# Substitutions in a nanobody designed against a FeoA family protein

The binder, a 118-residue nanobody, covers a patch of a FeoA family protein from Candidatus Chloroploca where loops, helices and a strand meet. Leucines, a valine, a proline and a phenylalanine make up much of this surface, with polar and charged residues alongside.

Target: MHTIPSGNDQCHQERGPGQRLAMHIADETTLPLSLVEVGAYVRIVRFSGGMRSAHRLAELGLIPGTELTIITAHGGGMVIGIGDTRLALGRGLAHKVLVTFLERKQ

Starting design: EVQLQASGGGLVQPGGSLRLSCAASGITISKSYMSWYRQAPGKQREVVATIYGEDETWYQDSVEGRFTISRDMAKNTVYLQMNSLKPEDTAVYFCNAIPPSNPADSYWGQGTQVTVSS

Computed backbone of the complex, before any changes:
């Protein structure tokens, strides 16, 4: 009898021959970039908008897997940092980006 | 110990309404990212609505205009008002909290079943 009480179980728990990330991933929880507080470190998981917004974001170098931090934020948008690059992003586009928090300082 | 207790699910007809509640203890909801997720049979869990800061909200496109997330700071409780329910909204709904002190960790409540009969 197969019971699925809790949704997603780990599909694979095998480790490769090399060293892998040991910490458990928190990327099962996502939130919109537009709500993320200044100073946070996040990774883009996916987009919640349509193809047009995804294309616009990709042209700016924002794709799933991109890691970034929030430099400043105010009502109409935010400035994000990707390495040494800073990018201004309007709230409408930021609303279409779903991110997960990364473990950083502390 | 952080606990999130979700309630308010049930069986409703299409077009009906339900209000979900998530009572939190061990965490201050005003300083946390509070979200509702749902998981339909055979599908991945997906974020439905999020609230943070000065009641800033976000909704998944499929529920915007029909669902409203809100919170009561005095009761340390988050709500999801679900109106104009459709069969596609049938799922187990989960409350989630991301604390400010360690945002890479999060807390999940038990799910509450919402069933919209066609």
């Amino acid at each position: 009898m197969h019971t699925i009480p809790s949704g997603n179980d780990q599909c694979h728990q095998e480790r490769g021959p090399g060293q892998r990330l040991a910490m458990h991933i928190a990327d099962e929880t996502t939130l919109p970039l537009s709500l993320v507080e200044v100073g946070a470190y996040v990774r883009i998981v996916r987009f919640s908008g349509g193809m047009r917004s995804a294309h616009r974001l990709a042209e700016l170098g924002l794709i799933p897997g991109t890691e970034l931090t929030i430099i400043t934020a105010h009502g109409g948008g935010m400035v994000i940092g990707i390495g040494d690059t800073r990018l201004a992003l309007g709230r409408g586009l930021a609303h279409k980006v779903l991110v997960t928090f990364l473990e950083r300082k502390q | 110990e952080v606990q999130l207790q979700a309630s308010g699910g049930g069986l409703v007809q299409p077009g009906g309404s339900l209000r979900l509640s998530c009572a939190a203890s061990g965490i201050t909801i005003s300083k946390s990212y509070m979200s509702w997720y749902r998981q339909a049979p055979g599908k991945q869990r997906e974020v439905v609505a999020t609230i943070y800061g000065e009641d800033e909200t976000w909704y998944q496109d499929s529920v915007e205009g029909r669902f409203t997330i809100s919170r009561d700071m005095a009761k340390n409780t988050v709500y999801l008002q679900m109106n104009s329910l459709k069969p596609e909204d049938t799922a187990v709904y989960f409350c989630n909290a991301i604390p400010p002190s360690n945002p890479a960790d999060s807390y999940w409540g038990q799910g509450t079943q919402v069933t919209v009969s066609s």

All structures and outcomes here are model-based predictions, untested by experiment. Numbering is sequential along each chain and follows no antibody scheme. Substitutions are always in the binder, and each variant is built on and compared with the best design so far, initially the starting design.

## W to R at position 58

In summary, predicted binding moves sharply downward. In CDR2, W58 lies against the target's P32, H95 and L98 and hydrogen-bonds to the H95 backbone. With arginine the binder adopts another pose, in which R58 meets the target's G61, I63 and T66. A flexible, charged chain is probably a poor replacement for a broad ring.

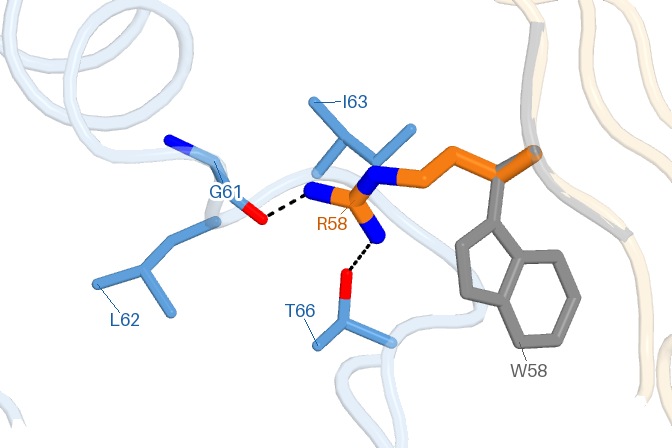
W to R at position 58 (old side chain gray, new orange) near target G61, I63 and T66 (blue), with the old binder laid onto the new pose. Throughout, dashed lines are the polar contacts of just the one model drawn; only those that persist from model to model count as bonds in the text.

## Y to S at position 33

Where serine replaces this tyrosine, predicted affinity drops steeply. Y33, in CDR1, rests on the target's L31, L35, V36 and F101 and hydrogen-bonds to the backbone of L35 and E37. The variant has no reliable pose. Serine keeps a hydroxyl but is presumably too short to fill this space.

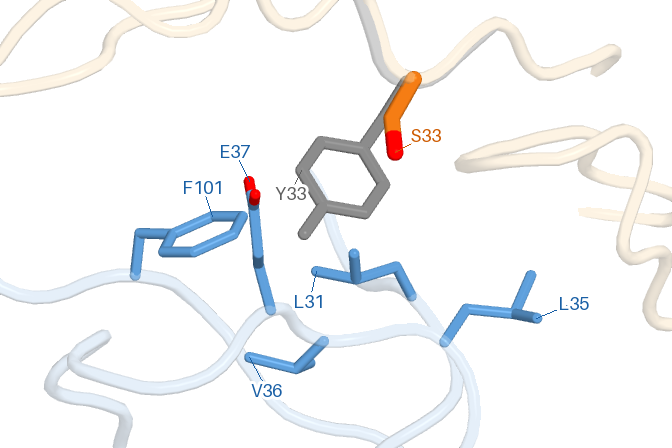
Y to S at position 33, overlaid on the earlier pose beside target L31, L35, V36, E37 and F101.

## W to L at position 58 and I to T at position 98

This pair greatly impairs modelled binding, leaving the binder's placement uncertain. Leucine lacks the tryptophan's ring and hydrogen-bond donor, while threonine shortens the CDR3 side chain that sits against the target's T29 and F101. Either could be responsible.

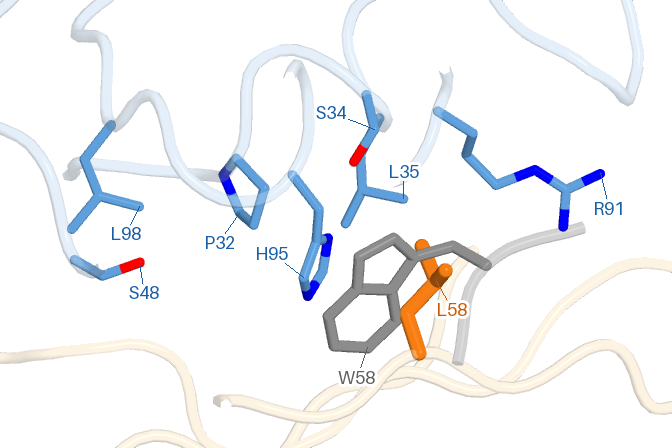
W to L at position 58, with target P32, L35, H95 and L98.

## W to F at position 58

For the phenylalanine variant, the interface is predicted to bind far worse. F58 touches the target's P32, L35 and H95, but the L98 contact and the backbone hydrogen bond are gone. The pose shifts, parting the binder's Y33 from target V36 and its T50 from target P32. Aromatic character alone seems insufficient: the size of the indole, its NH or both may matter.

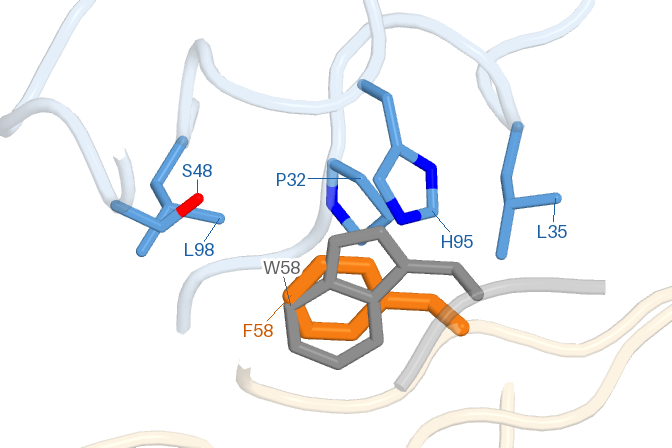
W to F at position 58, with target P32, L35, H95 and L98.

## T to S at position 50

The computed direction for binding is steeply downward. T50, in CDR2, fits against the target's P32 and L35, and with serine no dependable pose emerges. Only a methyl group is removed, which suggests that it fills an important gap between these nonpolar residues.

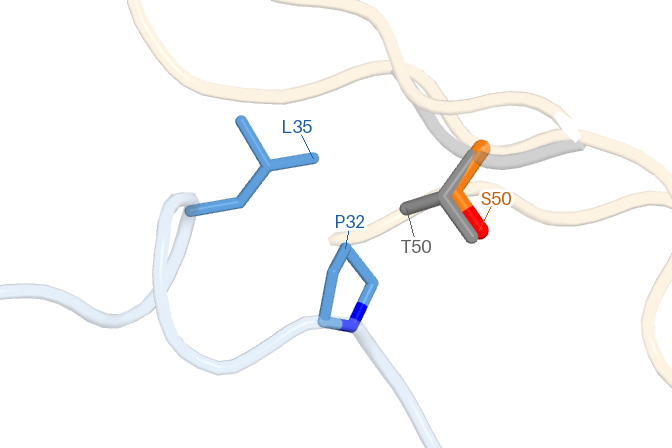
T to S at position 50, overlaid on the earlier pose beside target P32 and L35.

## N to Q at position 96 and I to S at position 98

With both CDR3 substitutions, expected affinity falls a long way and the pose is unresolved. The binder's N96 only grazes target T29, whereas its I98 lies against T29 and F101. Losing that hydrophobic contact is a plausible cause, though the two effects cannot be separated.

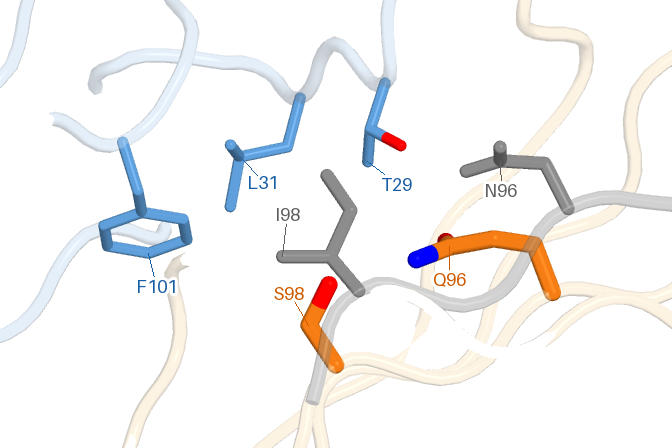
N to Q at position 96 and I to S at position 98, with target T29, L31 and F101.

## Y to F at position 33 and A to L at position 104

Together these impair predicted binding. The binder takes a different pose, with F33 on the target's H74, G76, G77, M78 and A88. In CDR3, A104 brushes the target around F101, but L104 finds no lasting partner. The tyrosine hydroxyl may help fix the original pose, although the bulkier leucine could also disturb it.

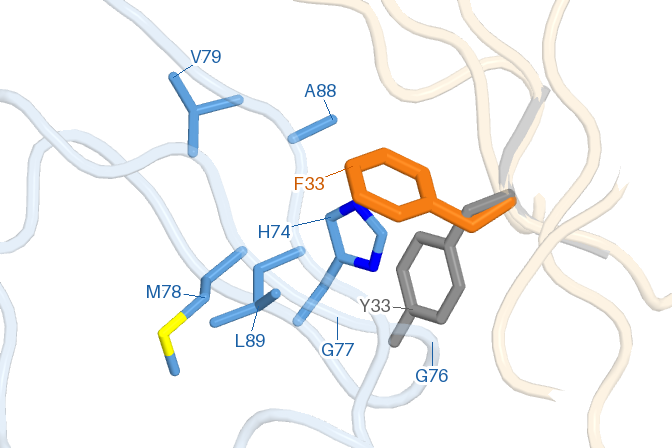
Y to F at position 33 near target H74, M78 and A88, with the old binder laid onto the new pose.

## W to L at position 58 and S to A at position 106

This variant is modelled to bind far worse and lacks a well-defined pose. S106, in CDR3, makes only glancing contact with target T29. Given the earlier results at position 58, removing the indole from the target's P32, H95 and L98 is the likelier cause.

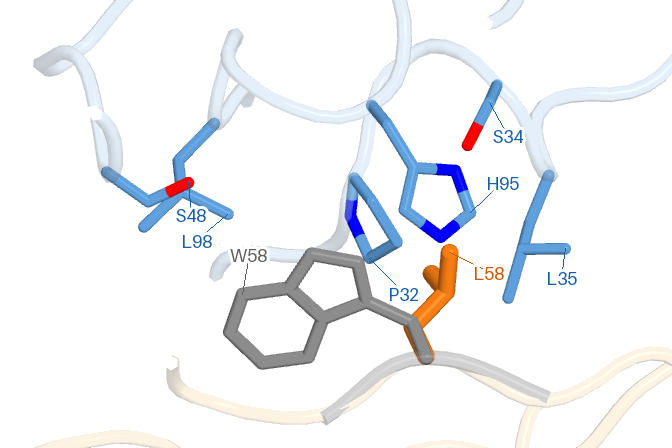
W to L at position 58, overlaid on the earlier pose beside target P32, H95 and L98.

## Y to V at position 33 and N to Y at position 96

Overall, predicted binding heads far downward, with no trustworthy pose. Valine is hydrophobic but cannot reproduce the tyrosine's reach or hydrogen bonds. A ring at position 96 might also crowd the target's T29.

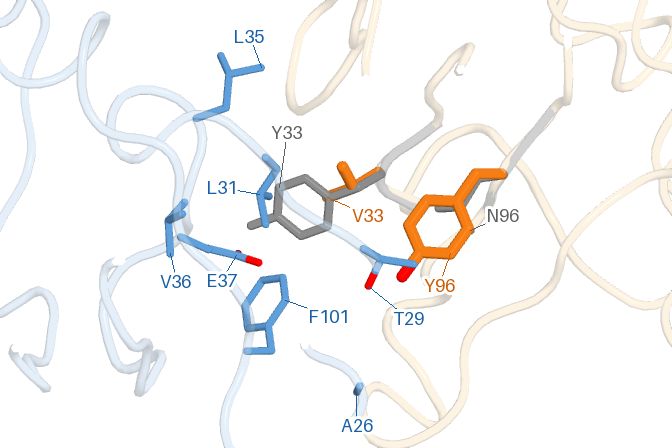
Y to V at position 33 and N to Y at position 96, overlaid on the earlier pose beside target T29, L31, V36 and F101.

## T to A at position 50

Where alanine is introduced, computed affinity falls sharply and the pose again becomes uncertain. Like serine, alanine lacks the branch of threonine, supporting the idea that the space beside the target's P32 and L35 needs filling.

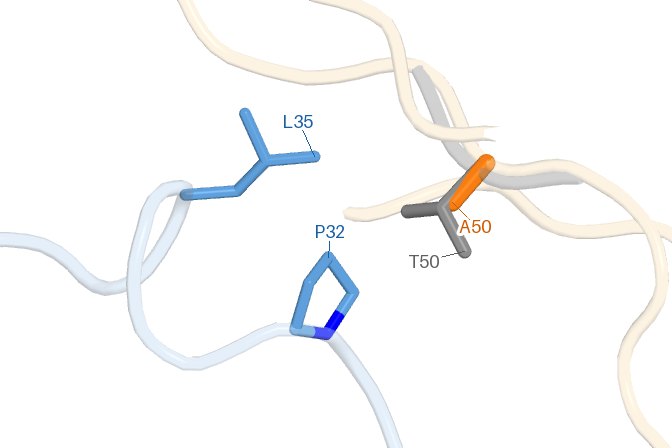
T to A at position 50, overlaid on the earlier pose beside target P32 and L35.

## T to R at position 50 and Y to E at position 52

The combination severely impairs predicted binding, and no convincing pose is found. Arginine is probably too long and polar for the space by the target's P32 and L35. Y52, also in CDR2, leans on and hydrogen-bonds to target E37, which a glutamate could instead repel.

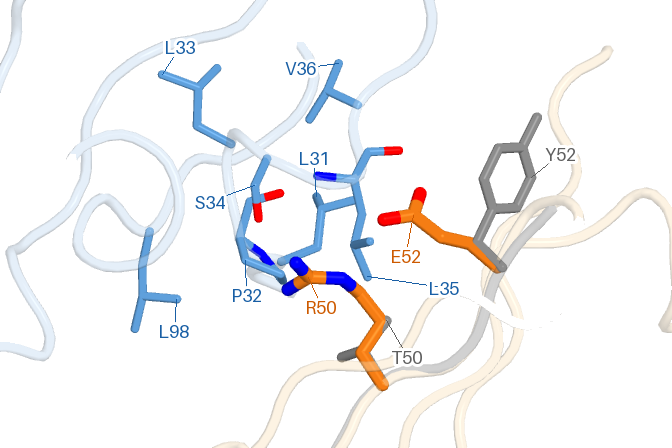
T to R at position 50 and Y to E at position 52, overlaid on the earlier pose beside target P32, S34 and L35.

## Y to D at position 52 and D to K at position 105

For this variant, the interface is expected to bind far worse, and its geometry is unsettled. Again an acid replaces the tyrosine next to target E37, suggesting repulsion. The binder's D105 has no persistent target contact, but reversing its charge could affect CDR3.

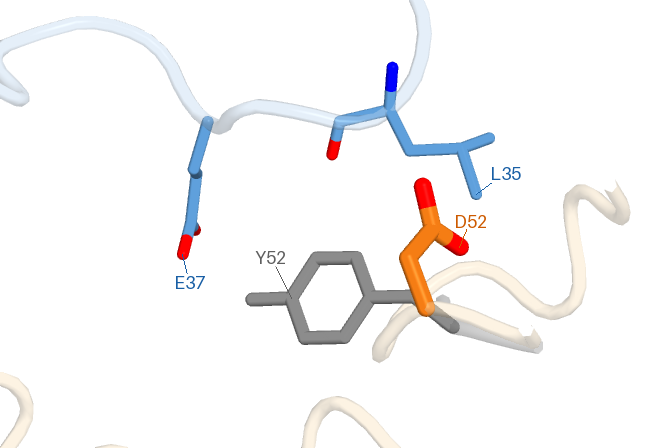
Y to D at position 52, overlaid on the earlier pose beside target L35 and E37.

## Y to A at position 52 and P to R at position 99

In summary, predicted binding moves upward, and this becomes the best design so far. A52 gives up the contacts with target E37, and the binder's Y33 loses its packing and hydrogen bond with target L35. Neither proline nor arginine at CDR3 position 99 holds a steady contact. The contacts do not explain the gain, and neither substitution can be credited alone. Y52 is dispensable here, so the earlier losses may reflect the acids or their accompanying substitutions.

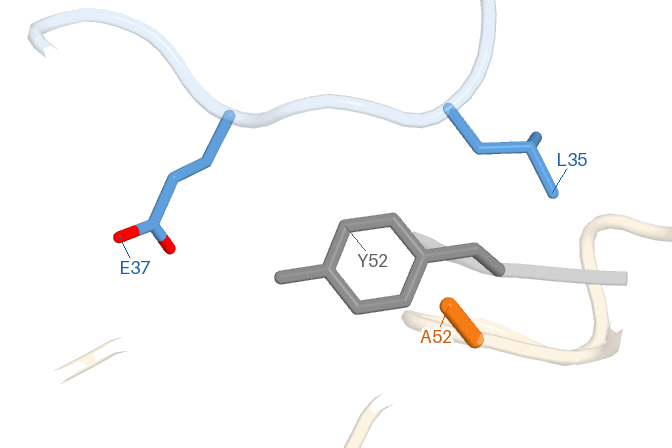
Y to A at position 52, with target L35 and E37.

## Y to M at position 33 and T to K at position 57

With these added, predicted affinity drops steeply and the binder has no settled placement. Flexible methionine replaces a ring that still engages the target's L31, V36, F101 and E37 backbone. T57, in CDR2, skims the target's L35, R91 and H95, so a lysine there might also be repelled by R91.

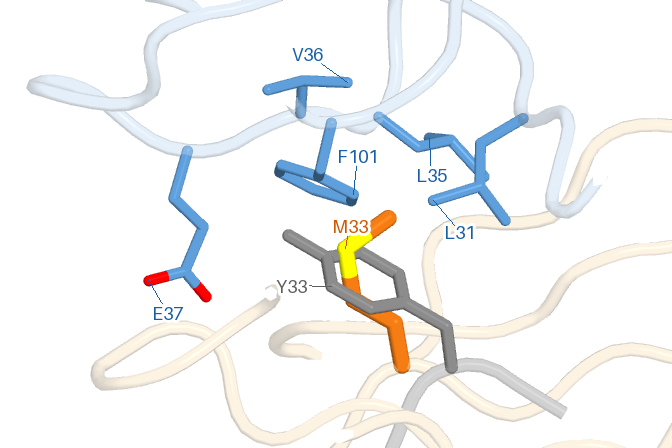
Y to M at position 33, with target L31, V36, E37 and F101.

## P to G at position 103

This substitution impairs modelled binding. The CDR3 proline rests on target F101, while glycine keeps no stable contact. The pose shifts and the binder's A104 reaches F101 instead, apparently without making up for the proline's surface or rigidity.

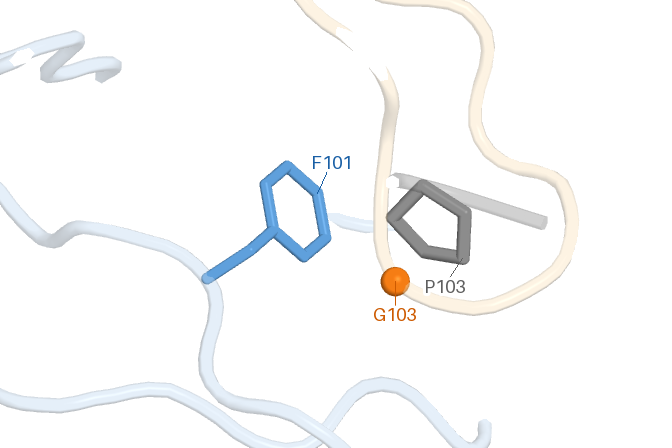
P to G at position 103, with target F101.

## W to T at position 58 and S to T at position 106

The double-threonine variant is predicted to bind far worse, with no credible pose. Threonine is likely too small to span the target's P32, H95 and L98. The binder's S106 now sits against target T29, so extra bulk there may contribute.

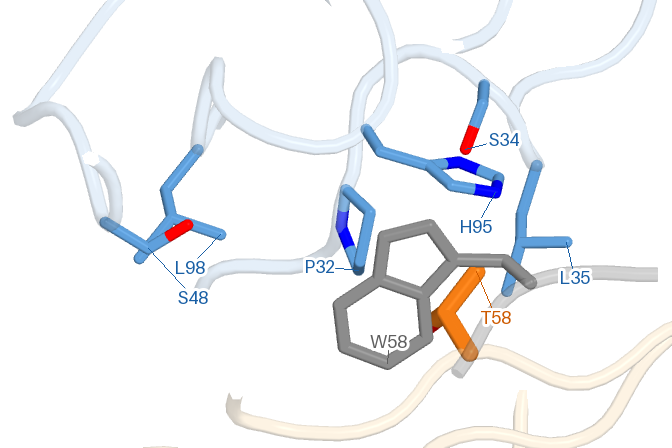
W to T at position 58, with target P32, H95 and L98.

## Y to M at position 33 and P to V at position 100

The direction of computed binding is sharply downward, and the pose is undetermined. P100, in CDR3, only just reaches target E37, though replacing it may loosen the loop. Both variants with M33 fare alike, pointing to the lost tyrosine without isolating it.

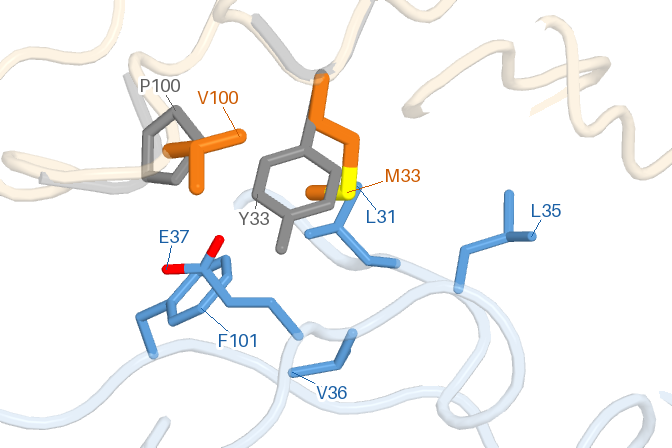
Y to M at position 33 and P to V at position 100, overlaid on the earlier pose beside target L31, V36, E37 and F101.

## E to G at position 56 and D to V at position 105

Where both are made, predicted affinity climbs, and they are carried forward with A52 and R99. In CDR2, E56 lies on target L35 and forms a salt bridge with target R91; G56 merely brushes L35. Position 105 has no regular contact before or after. The pose shifts, perhaps through a change in loop shape or charge, but the contacts do not account for the gain.

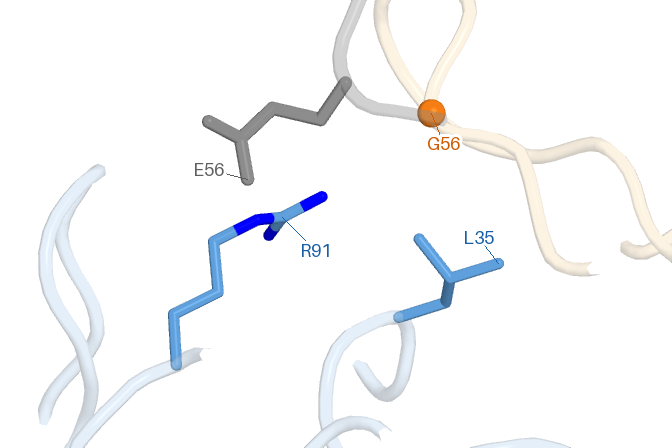
E to G at position 56, with target L35 and R91.

## Y to F at position 107

Removing this CDR3 hydroxyl improves predicted binding, and the substitution is kept. Neither ring contacts the target consistently, so the effect is probably indirect. As the pose shifts, the binder's Y33 gains a hydrogen bond to target E37, and its N102 settles against target R104 and hydrogen-bonds to that residue's backbone. The binder's P103 leaves target F101.

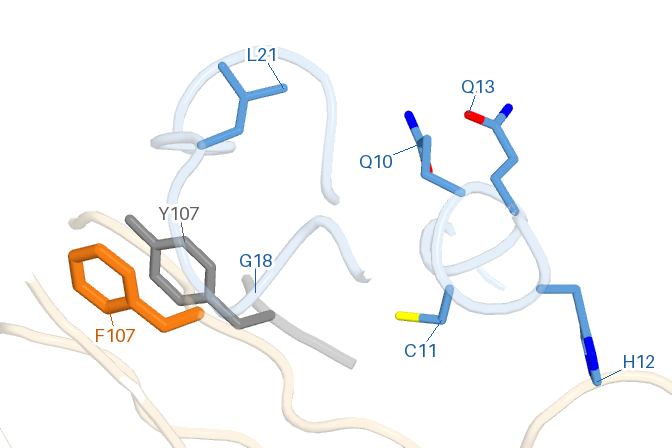
Y to F at position 107, with target Q10, C11, H12 and Q13.

## What the predictions favor

The last variant is the best overall, with a confidently modelled interface and far better predicted binding than the starting design. It carries A52, G56, R99, V105 and F107.

Final design: EVQLQASGGGLVQPGGSLRLSCAASGITISKSYMSWYRQAPGKQREVVATIAGEDGTWYQDSVEGRFTISRDMAKNTVYLQMNSLKPEDTAVYFCNAIRPSNPAVSFWGQGTQVTVSS

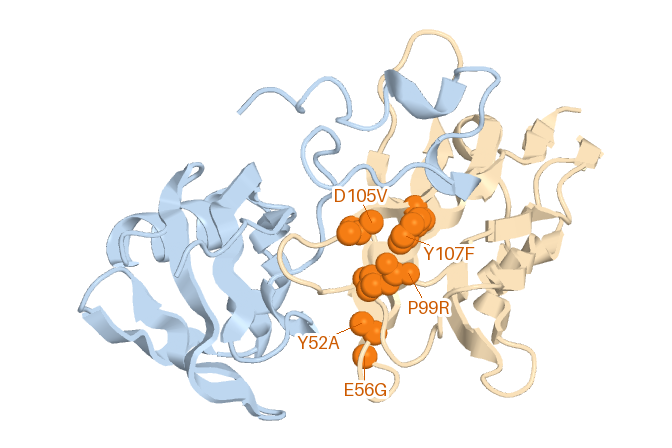
The final complex, with the target pale blue, the binder pale orange and side chains that differ from the start as orange spheres.

The predictions favor three binder residues at the core. Position 33 suits tyrosine, which covers the target's L31, V36 and F101 and hydrogen-bonds to E37. Position 50 suits a small, branched threonine against the target's P32 and L35. Position 58 suits tryptophan, which spans the target's P32, H95 and L98 and hydrogen-bonds to the H95 backbone. Every variant altering one of these scores as a weaker predicted binder.

Around them, the binder's I98 and A104 offer nonpolar surface to target F101, P100 meets target E37, and N102 and P103 reach the target's E103–R104 stretch. Framework Y37 and W108, never varied, lie on target T29, and Y37 hydrogen-bonds to the T30 backbone.

The models argue against glycine at position 103 and, on evidence from paired substitutions only, against small polar residues at 98 and acids at 52. They leave room for change at the margins, where small side chains at 52 and 56 and substitutions at CDR3 positions without steady target contact accompany the predicted gains.